Biochemist: The target is an FeS cluster biogenesis domain-containing protein from Enterococcus.

Target sequence: MLTLEISPEVAKKITDFKGPNERILLDHEDGQGPFVDHAISCQLNPNFSLLFVDQTYTDAELSDYKLKVETNIGPIFLKESATRLLDQDNRLVIEPTYKRVQLKSDGGILAQDIAFVKKSKDTIRG

Starting minibinder: SVRNYIYIIYRKFRRLNPKVSDKFQRNVKLKFKVEDGKPIFEVKYKGKVYKFKRLLKFIDKIYEIYEKLQ

Structural biologist: All structures and outcomes here are computational predictions, untested by experiment.

Biochemist: What does S1Y/L55Y/I59D do to the binder?

Structural biologist: It gives a large predicted loss, with no reliable pose. In helix 3, L55 lies against target L44 and P46, and I59 against target R84. A bulky ring and a charge may disrupt that packing.

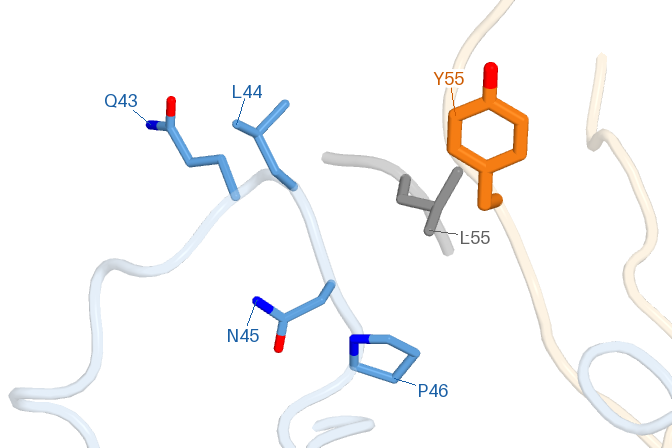
Binder L55Y overlaid on the earlier pose near target Q43, L44 and P46, with the old side chain gray, the new orange and target residues blue. Here and below, any dashes link polar atoms that lie close in one sampled model; the text goes by what most predictions agree on, which may be fewer bonds.

Biochemist: And N27L/F41L/I59V?

Structural biologist: Computed binding goes up, making this the baseline. On strand 2, L41 nestles against target L44, which F41 only grazed. V59 still meets target R84, and L27 makes no lasting contact. Smaller nonpolar side chains may fit more closely, though no mutation is isolated.

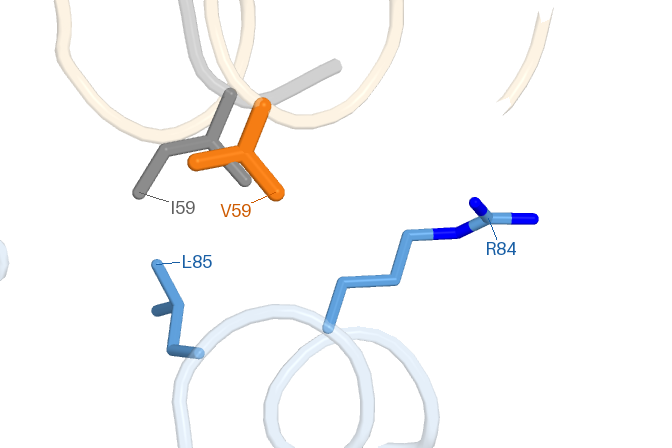
Binder I59V beside target R84 and L85.

Biochemist: What about Y5W/R11Y/F32W?

Structural biologist: It is expected to reduce affinity. In helix 1, W5 still covers target P46, L85 and L110 but lacks the tyrosine's hydrogen bond to the L110 backbone. Y11 gives up a salt bridge to target D87, and W32 leaves target L44.

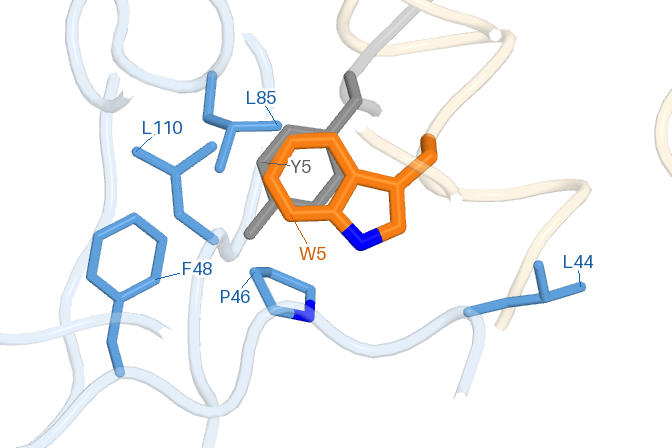
Binder Y5W among target P46, F48, L85 and L110.

Biochemist: How does R15G/F32I/Y63W fare?

Structural biologist: It is predicted to weaken binding. W63 adds a hydrogen bond to target R84's backbone, but G15 loses one to target Q88, and I32 no longer reaches target L44. Glycine may also loosen helix 1.

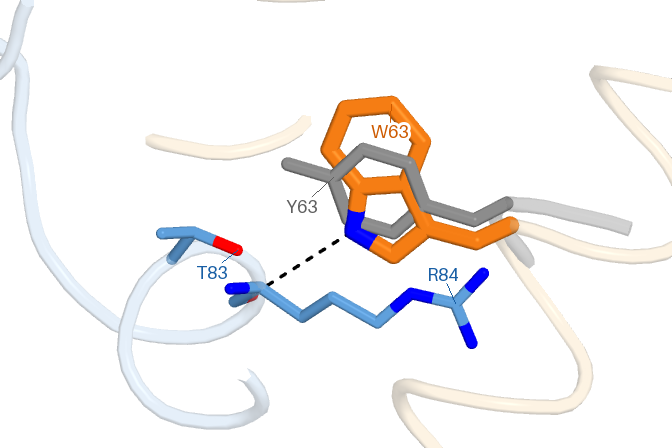
Binder Y63W beside target T83 and R84.

Biochemist: And R54I/L55A/Y63D?

Structural biologist: Computed binding falls sharply, leaving no trustworthy pose. R54 only skims the target, but alanine probably cannot replace L55 against target L44, P46 and L85, and aspartate removes the ring resting on target R84.

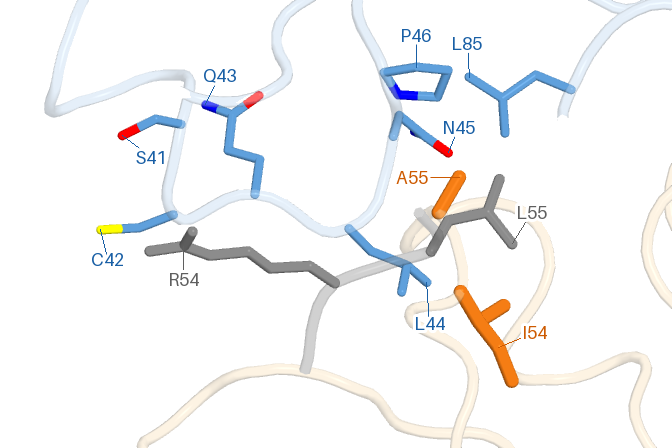
Binder L55A/R54I overlaid on the earlier pose near target C42, Q43, L44 and P46.

Biochemist: What happens with S1F/I9H/R54S?

Structural biologist: That is a large predicted loss, without a dependable pose. All the original residues only brush the target, so their contacts don't explain it.

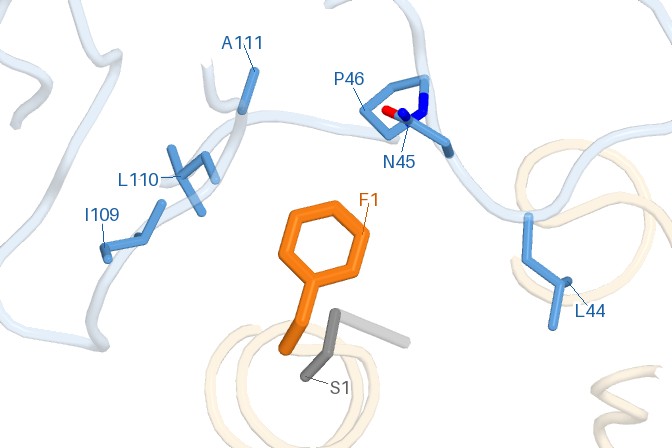
Binder S1F near target I109, L110 and A111.

Biochemist: What about I8H/L55I/L56T?

Structural biologist: It is far less likely to bind, by the model. H8 hydrogen-bonds to target L85's backbone, but binder N4 loses its hydrogen bond to target I109, and R11 its salt bridge to target D87. I55 and T56 hold on less widely around target L85 and S81. The histidine ring may crowd helix 1.

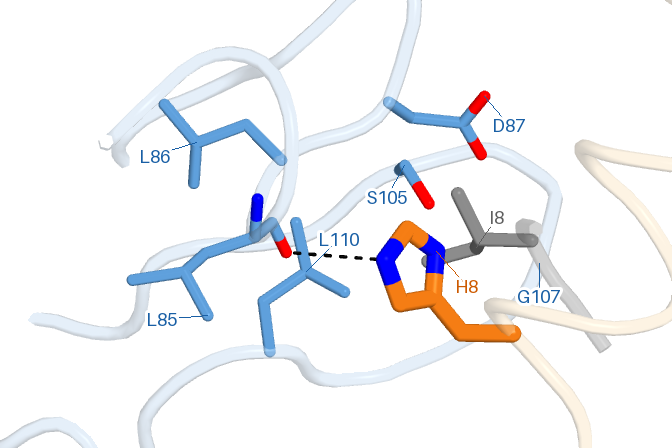
Binder I8H among target L85, L86, D87 and L110.

Biochemist: And I8T/S21F/D60N?

Structural biologist: This is expected to enhance affinity and becomes the baseline. T8 retains only its contact with target D87, N60 trades a salt bridge to target R84 for a hydrogen bond, and F21 stays clear. New salt bridges join binder R11 to target D106 and binder E67 to target R84, perhaps more than compensating.

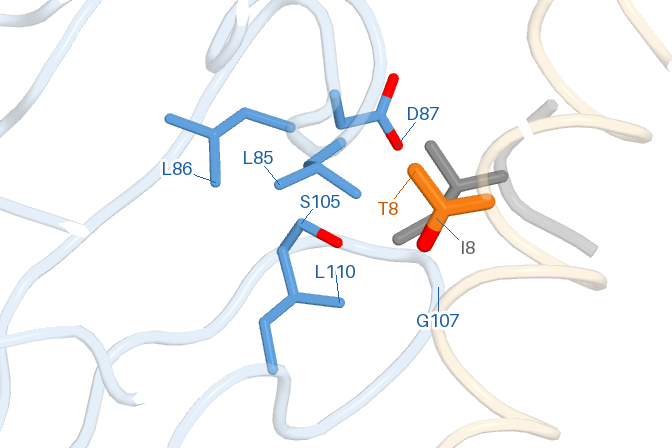
Binder I8T near target D87, G107 and L110.

Biochemist: What does Y7W/R11K/R54H do?

Structural biologist: Computed binding is essentially unchanged, so the baseline stays. W7 leaves target G107, while K11 hydrogen-bonds to its backbone instead of pairing with target D87 and D106. H54 loses a hydrogen bond to target S41. Binder Y5 switches its hydrogen bond from target L110 to L85, so gains may offset losses.

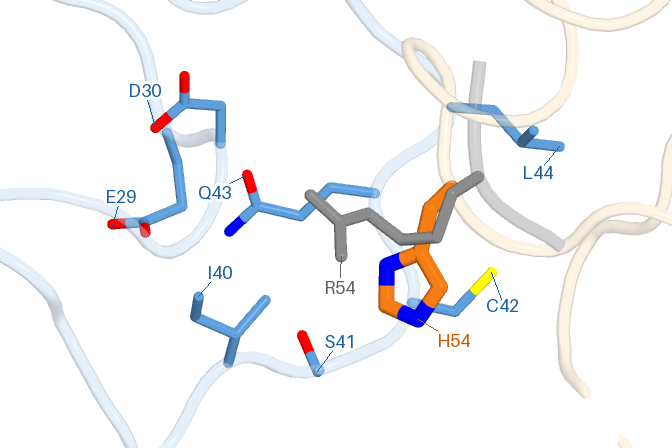
Binder R54H near target S41, C42, Q43 and L44.

Biochemist: How about I9V/Q25E/F32K?

Structural biologist: That is a predicted gain, and we carry it forward. These positions make little or no contact before or after, so the cause is unclear. Elsewhere, binder K38 now meets target C42 and L55 forms a backbone hydrogen bond with target L44, although the binder's E67 salt bridge disappears.

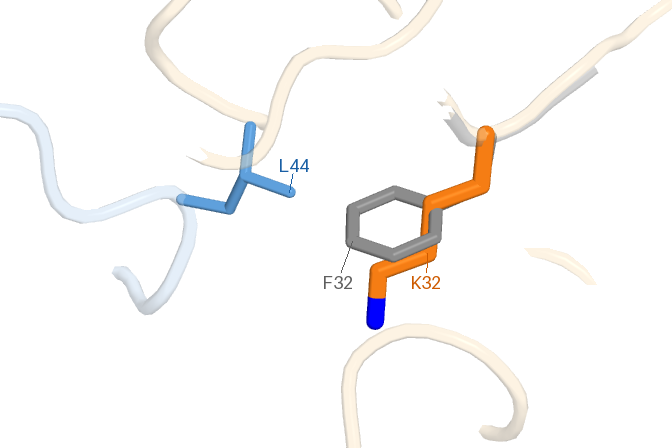
Binder F32K near target L44.

Biochemist: And K31E/K38R/Y66F?

Structural biologist: Predicted affinity holds about level, and the baseline stands. R38 only grazes target C42, where K38 lay closer. Positions 31 and 66 have no persistent contact either way.

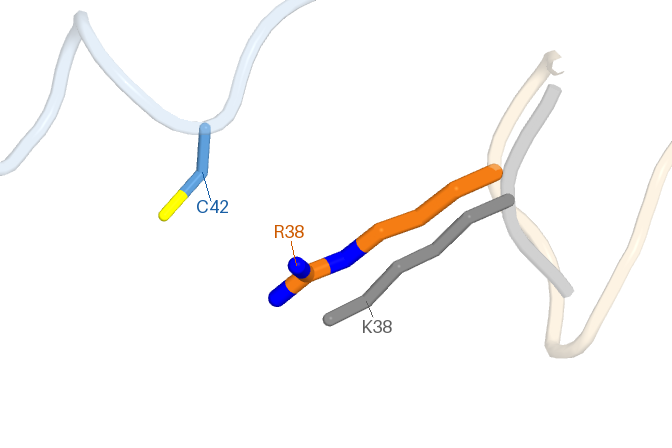
Binder K38R beside target C42.

Biochemist: What about R11E/P39Q/L41M?

Structural biologist: It is predicted to weaken binding greatly. E11 loses the salt bridges to target D87 and D106, whose negative charges probably repel it. M41 still meets target L44, but Q39 largely loses proline's contact there.

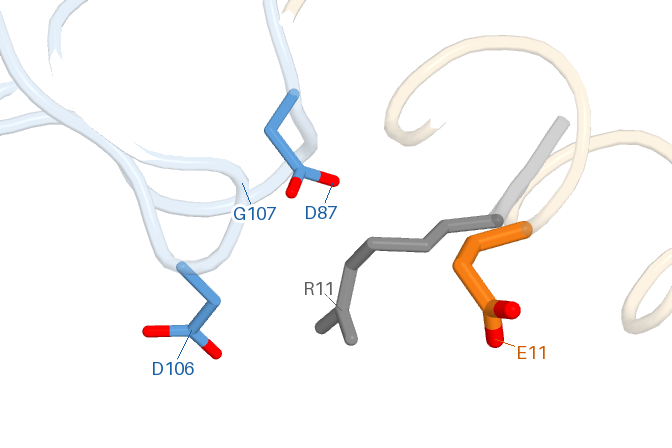
Binder R11E near target D87, D106 and G107.

Biochemist: How does Y5R/K12H/L41I compare?

Structural biologist: Computed binding drops steeply. R5 keeps the hydrogen bond to target L110 but abandons target P46 and L85, suggesting that nonpolar coverage matters. H12 loses lysine's hydrogen bonds to the target backbone at T83 and L86. I41 stays on target L44.

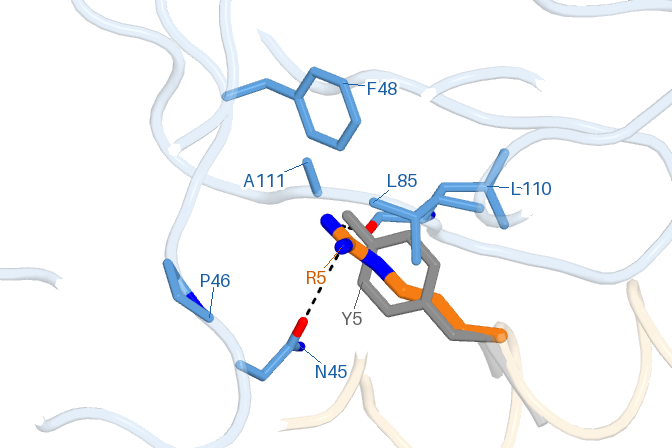
Binder Y5R among target N45, P46, F48 and L110.

Biochemist: And P39F/L41Y/Y63E?

Structural biologist: The predicted loss is large, and no convincing pose emerges. Rings may be too bulky where P39 and L41 meet target L44, and glutamate may be a poor substitute for Y63 against target R84, despite its complementary charge.

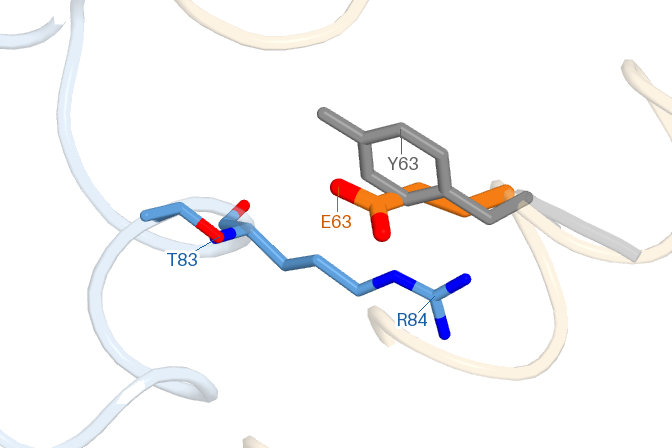
Binder Y63E overlaid on the earlier pose near target T83 and R84.

Biochemist: What does N4Q/Y5I/K12F do?

Structural biologist: It is expected to reduce affinity severely, and the binder sits differently. Q4 only brushes target R84, while I5 and F12 make no stable contact. Their former hydrogen bonds to the backbone of target I109, L110, T83 and L86 probably help position helix 1.

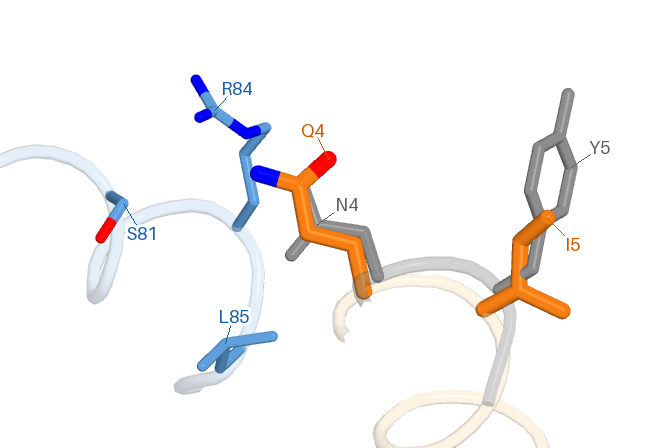
Binder Y5I/N4Q near target S81, R84 and L85, with the old binder overlaid on the new pose.

Biochemist: And Y5M/R54L/N60Y?

Structural biologist: By the model, it is much less likely to bind, and its pose is uncertain. Methionine lacks both the ring that covers target P46, F48, L85 and L110 and the hydroxyl. N60's hydrogen bond to target R84 may also be missed, while R54 contributes little contact.

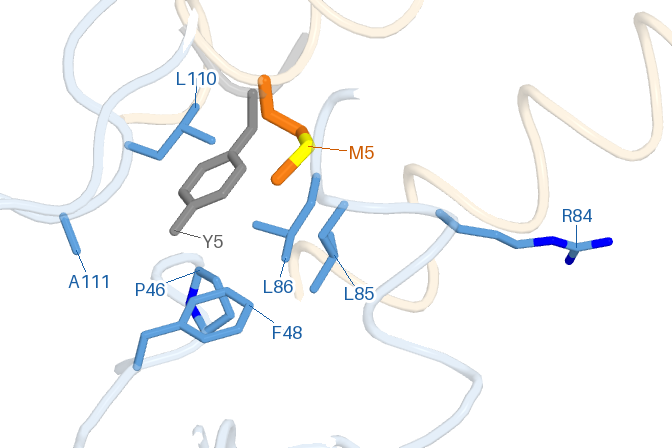
Binder Y5M overlaid on the earlier pose among target P46, F48, L85 and L110.

Biochemist: Which design comes out best?

Structural biologist: The one combining N27L/F41L/I59V, I8T/S21F/D60N and I9V/Q25E/F32K. It shows a large predicted gain over the start, with a confidently modelled interface.

Final minibinder: SVRNYIYTVYRKFRRLNPKVFDKFERLVKLKKKVEDGKPILEVKYKGKVYKFKRLLKFVNKIYEIYEKLQ

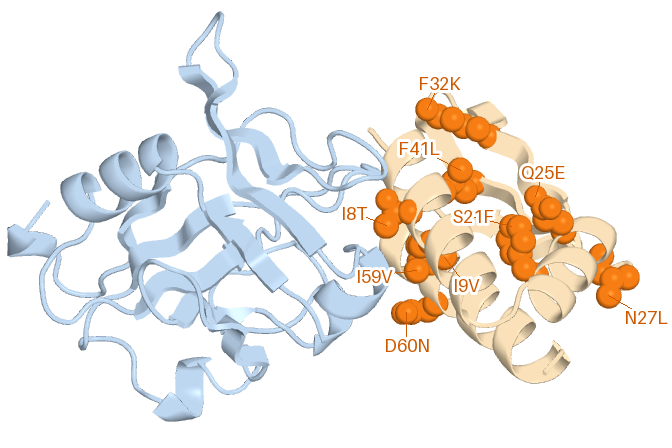
The final complex, with the target pale blue, the binder pale orange and side chains that differ from the start as orange spheres.

Biochemist: So what does this target want from a binder?

Structural biologist: Mutations always come in groups, so individual preferences are inferences. In helix 1, the predictions favor Y5 against the nonpolar patch of target P46, F48, L85 and L110, with N4 and K12 hydrogen-bonding to the target backbone. They favor compact threonine at 8 and positive charges at 11 and 15, facing the acidic region around target D87.

They also favor P39 and L41 against target L44, leucines at 55 and 56 beside target L85, and V59, N60 and Y63 around target R84. They argue against replacing Y5, L55 or Y63, putting acids at 11, 59 or 63, and adding rings at 8, 39 or 41.